User: The target is the HNH endonuclease signature motif containing protein from Escherichia coli.

Target sequence: MKKRIREAFEYQNGQLIWKYRPASHFKSPHAWKSTNSRMAGKPAGKVKADGYVTICLDGKNQYVHRLVWEYHFGDIPAGMEIDHINHNRADNRIENLRLVTRAENAKNLAQRSPTKRNGGQLERIKKALAGTNHR

Starting nanobody, numbered sequentially along the chain: QVQLQESGGGLVQPGGSLRLSCAASGSSFSIYSMGWYRQAPGKQRELVAAISSEGFIYYADSVKGRFTISRDNAKNTVYLQMNSLKPEDTAVYYCTALDEETDDNYWGQGTQVTVSS

Reply: All structures and outcomes here are computed predictions, not experimental measurements.

User: What does leucine in place of the binder's Ala50, in CDR2, do?

Reply: It is expected to hurt badly. Ala50 rests against the target's Phe73, and with leucine there is no reliable docked structure. The larger side chain probably lacks room beside that ring. The starting design remains the parent sequence.

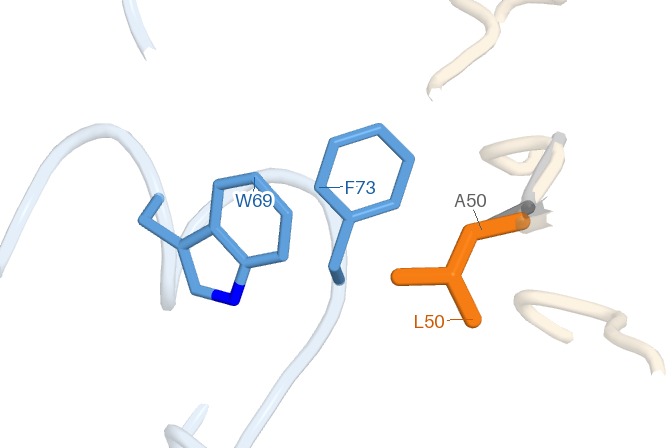
Leucine in place of Ala50 near target Trp69 and Phe73, with the old side chain gray, the new one orange and target residues blue. Only one of the repeated predictions is pictured each time, with dashes for its possible hydrogen bonds; the discussion ignores those that don't recur across predictions.

User: And aspartate in place of Ser52, in the same loop?

Reply: This mutation is expected to hurt, so it is dropped. Serine lies against target His72. Aspartate keeps that contact and adds a hydrogen bond to His72, packing with Phe73 and a salt bridge to Arg6, while binder Ser33 gains a hydrogen bond to target Lys2. These gains do not explain the setback, though partly burying a charge may be costly.

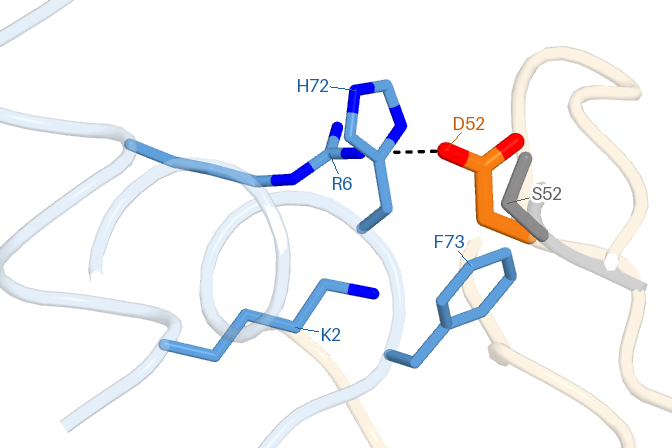
Aspartate in place of Ser52, with target Lys2, Arg6, His72 and Phe73.

User: What about leucine in place of Phe29 with threonine in place of Ile31, both in CDR1?

Reply: Together they are expected to help, and this candidate becomes the parent sequence. Neither position holds a stable target contact before or after, but binder Glu100 gains a salt bridge to target Lys2. The effect may be indirect, and neither mutation can be credited alone.

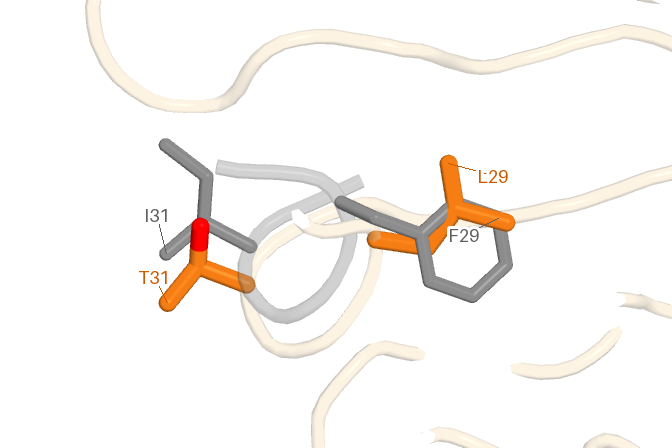
Leucine in place of Phe29 and threonine in place of Ile31, with no target residue near enough to draw.

User: How does aspartate in place of Ser33, in CDR1, fare?

Reply: It is expected to hurt severely and is discarded. Serine hydrogen-bonds to the backbone of target His72, whereas the candidate cannot be placed with confidence. A carboxylate may be a poor substitute for a hydroxyl that can donate a hydrogen bond.

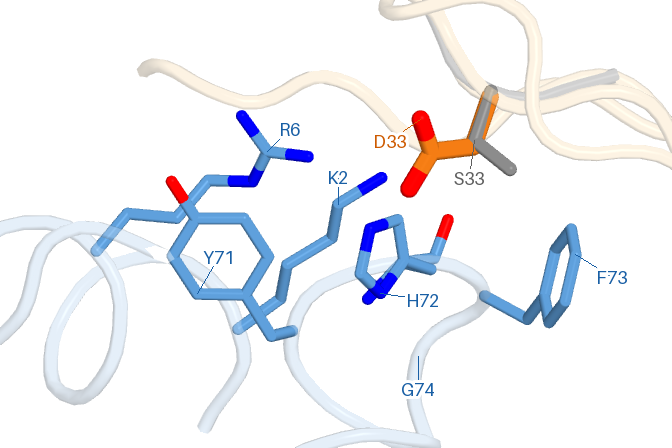
Aspartate in place of Ser33, overlaid on the parent's pose, with target residues including Lys2, His72 and Phe73.

User: Suppose CDR3 has aspartate in place of Glu100.

Reply: That is expected to help, and it joins the parent sequence. Both acids pack against target Lys2 and Arg6 and form salt bridges with them, so the contacts do not explain the gain. Perhaps the shorter side chain gives up less freedom on binding.

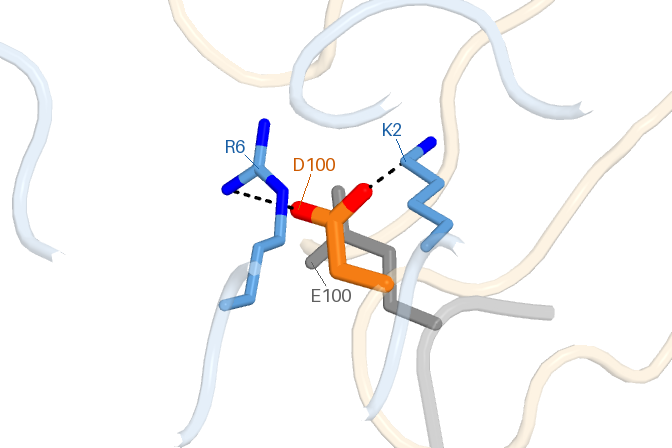
Aspartate in place of Glu100, with target Lys2 and Arg6.

User: What of leucine in place of Ser33, plus threonine in place of Glu101 in CDR3?

Reply: The pair is expected to hurt greatly and is not kept. In the current parent sequence, Ser33 hydrogen-bonds to target Lys2 and Glu101 only grazes target Lys3. The candidate yields no dependable complex. Losing the small hydroxyl side chain is a plausible cause, although the two effects are not separated.

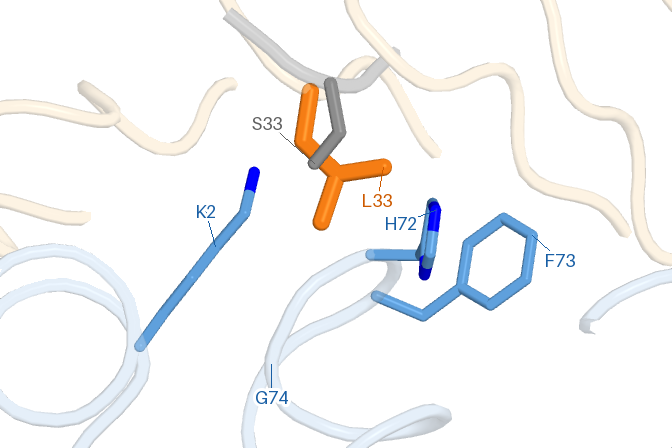
Leucine in place of Ser33, with target Lys2, His72, Phe73 and Gly74.

User: And leucine in place of Ile51 in CDR2, with valine in place of Asp103 in CDR3?

Reply: They are expected to hurt a great deal, so the parent sequence stands. Position 51 brushes target Phe73 either way. Valine retains aspartate's packing against target Lys2 and Lys3 but loses its hydrogen bond to the Lys3 backbone. That loss may matter, even though binder Ser33 gains a bond to the target's His72 backbone.

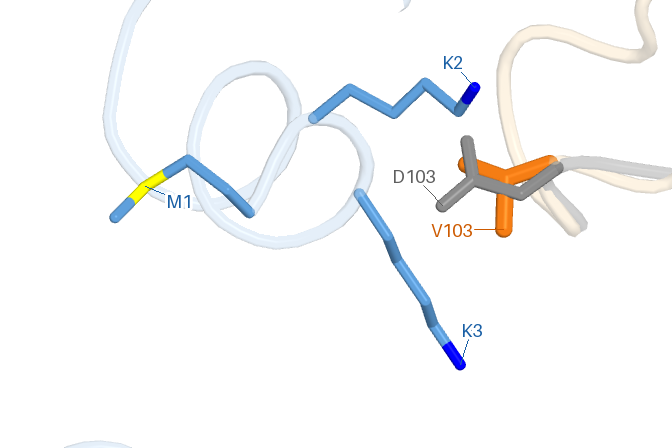
Valine in place of Asp103, with target Met1, Lys2 and Lys3.

User: What does tyrosine in place of Asp103 do alone?

Reply: It is expected to hurt and is left out. Tyrosine lies against target Lys3 and Arg6 and hydrogen-bonds to the backbone of Glu70 instead of Lys3. Binder Ser33 switches its bond from target Lys2 to the His72 backbone, binder Leu98 moves from Lys2 to Phe73, and binder Asp100 stops packing against Lys2. The bulky ring seems to disturb the arrangement around that lysine.

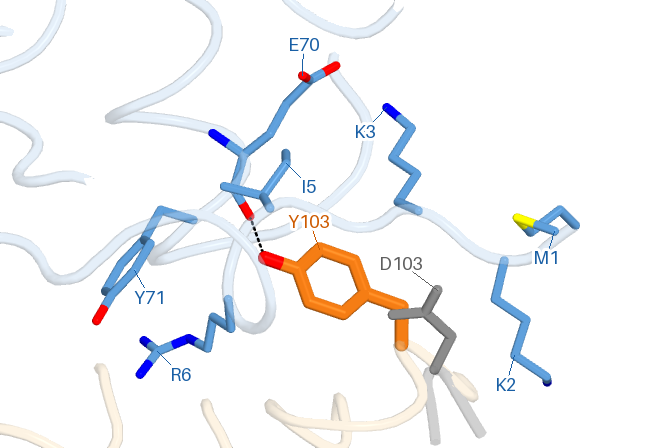
Tyrosine in place of Asp103, with target residues including Lys2, Lys3, Arg6 and Glu70.

User: How about asparagine in place of Asp100 and serine in place of Thr102, both in CDR3?

Reply: Little change is expected, and the parent sequence stays. Asparagine still packs against target Lys2 and Arg6, with hydrogen bonds replacing the salt bridges, while position 102 skims target Lys3 as before. This suggests that position 100 can manage without a charge.

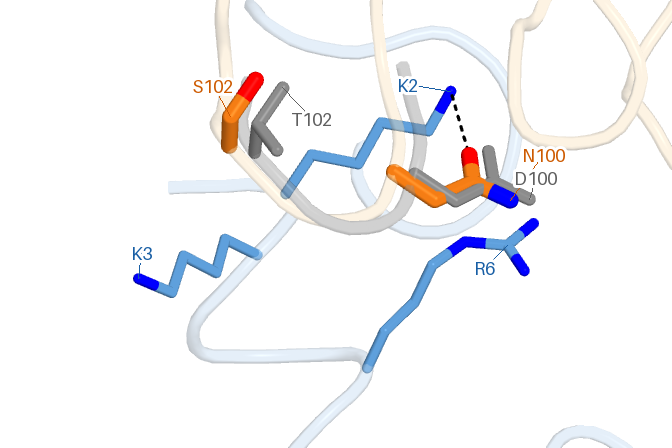
Asparagine in place of Asp100 and serine in place of Thr102, with target Lys2, Lys3 and Arg6.

User: What happens with isoleucine in place of Ser52?

Reply: It is expected to hurt sharply and is set aside. Serine fits against target His72, but isoleucine leaves no trustworthy binding pose. Taken with the aspartate result, this points to a site suited to a small, neutral side chain.

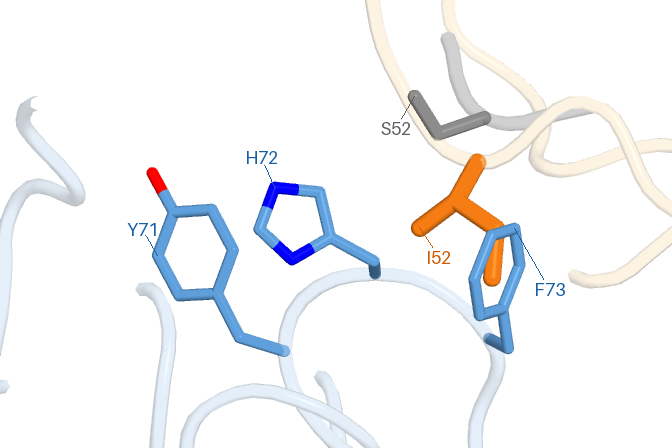
Isoleucine in place of Ser52, overlaid on the parent's pose, with target Tyr71, His72 and Phe73.

User: And threonine in place of Ser53, next along CDR2?

Reply: This one is expected to be about neutral and is not adopted. Serine's faint contact with target Arg6 disappears, and binder Ser52 picks up packing with target Phe73. Position 53 appears to contribute little directly.

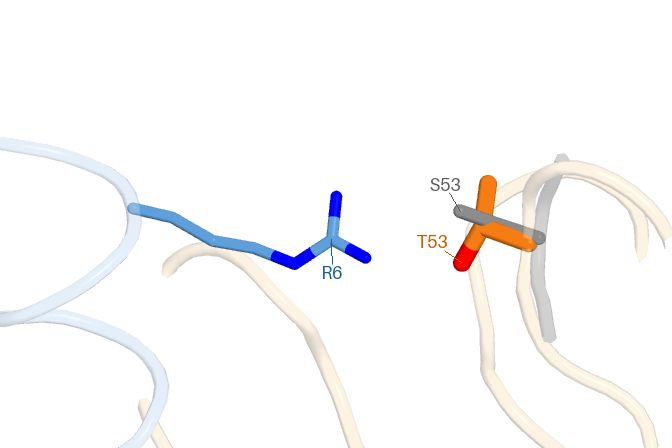
Threonine in place of Ser53, with target Arg6.

User: Consider valine in place of Phe56 in CDR2, with arginine in place of Leu98 in CDR3.

Reply: The combination is expected to hurt, and neither mutation is kept. Phe56 covers target Tyr11, His72 and Ile94, while the smaller valine misses Tyr11. Arginine trades leucine's packing against target Lys2 for a salt bridge to target Asp75. Either loss of packing could be responsible.

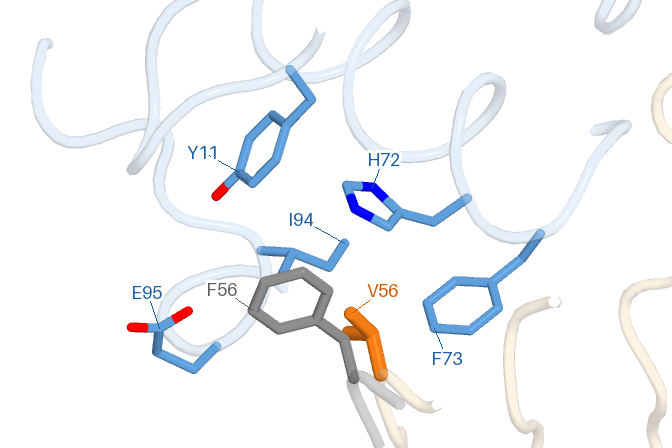
Valine in place of Phe56, with target residues including Tyr11, His72 and Ile94.

User: What about threonine in place of Ser33, with histidine in place of Tyr58 in CDR2?

Reply: This candidate is expected to hurt, leaving the parent sequence unchanged. Threonine keeps the hydrogen bond to target Lys2, adds one to the His72 backbone and touches Phe73. Histidine retains tyrosine's packing with target Trp69, Phe73 and Leu99, but loses the Arg98 contact and the bond to Leu99's backbone. The binder's framework Leu47 also loses contact with Trp69 and Leu99. The smaller ring is the likelier cause, though it is not tested alone.

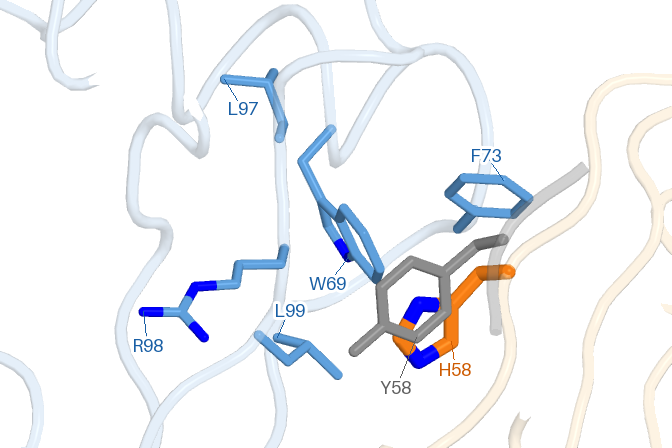
Histidine in place of Tyr58, with target Trp69, Phe73, Leu97, Arg98 and Leu99.

User: How does asparagine in place of Asp99, in CDR3, compare?

Reply: No real difference is expected, so aspartate stays. It has no lasting target contact, and asparagine only just reaches target Lys2. The charge here probably matters little to the interface.

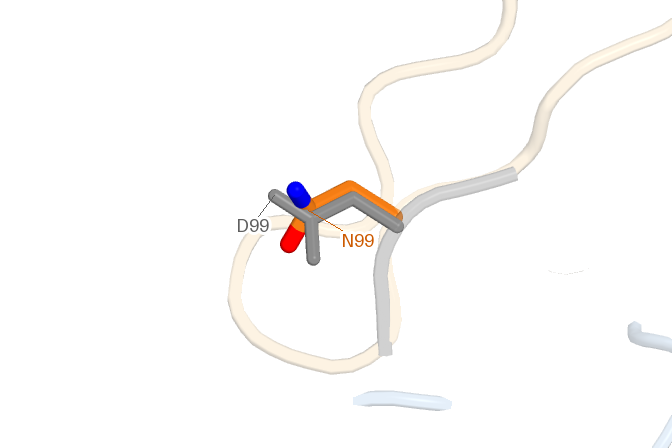
Asparagine in place of Asp99, with no target residue near enough to draw.

User: And leucine in place of Ser52 with isoleucine in place of Glu54, both in CDR2?

Reply: They are expected to hurt heavily and are rejected. The parent sequence sets Ser52 against target His72 and pairs Glu54 with target Arg6 in a salt bridge, whereas the candidate has no convincing docked arrangement. Crowding at 52, loss of the acid at 54, or both could explain it.

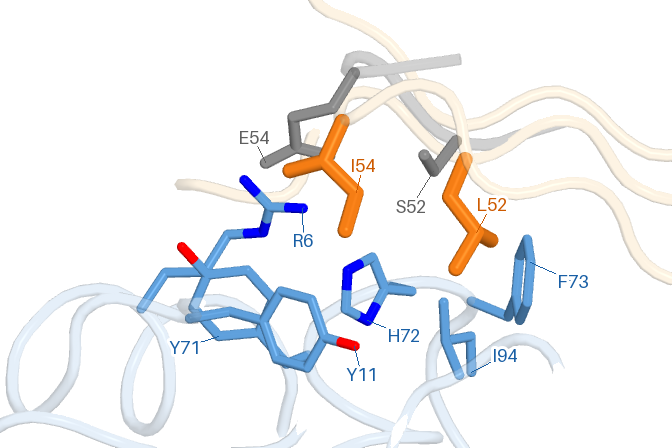
Leucine in place of Ser52 and isoleucine in place of Glu54, overlaid on the parent's pose, with target residues including Arg6, Tyr11 and His72.

User: Which design comes out best overall?

Reply: It carries leucine in place of Phe29, threonine in place of Ile31 and aspartate in place of Glu100. Together these are expected to help greatly relative to the start, and the interface is predicted with confidence.

Final sequence: QVQLQESGGGLVQPGGSLRLSCAASGSSLSTYSMGWYRQAPGKQRELVAAISSEGFIYYADSVKGRFTISRDNAKNTVYLQMNSLKPEDTAVYYCTALDDETDDNYWGQGTQVTVSS

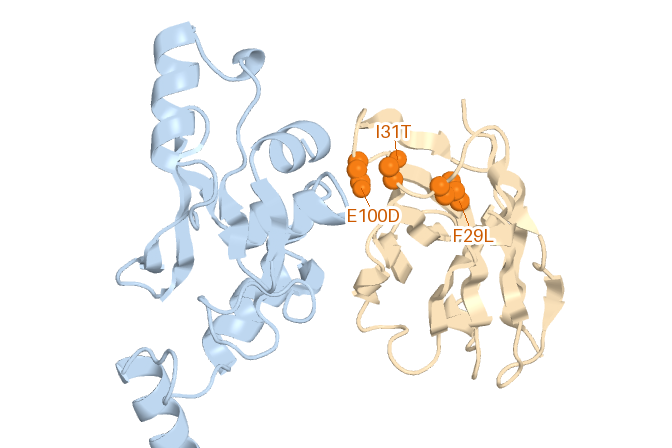
The whole final complex, with the target pale blue, the binder pale orange and side chains that differ from the start as orange spheres.

User: What does this target want from a binder?

Reply: The predictions favor hydrophobic and aromatic side chains over its nonpolar surface. Binder Leu47 and Tyr58 cover target Trp69 and Leu99, and binder Phe56 spans target Tyr11, His72 and Ile94. Beside target Phe73 and His72, they favor the binder's small Ala50 and Ser52, with Ser33 offering a hydroxyl to target Lys2.

Acids meet the target's basic residues: binder Glu54 pairs with Arg6, Asp61 with Arg98, and Asp100 with Lys2 and Arg6. At 100, a short polar side chain appears more important than charge. Binder Leu98 packs against target Lys2, and binder Asp103 bonds to the target's Lys3 backbone. The binder's Leu29 and Thr31 are favored as a pair despite lacking stable contacts.

The predictions argue against bulk at binder positions 50 and 52, aspartate at 33 or 52, and giving up Asp103. Less certainly, since those mutations come paired with others, they disfavor shrinking Phe56 or Tyr58. Extra contacts alone do not guarantee a better predicted design.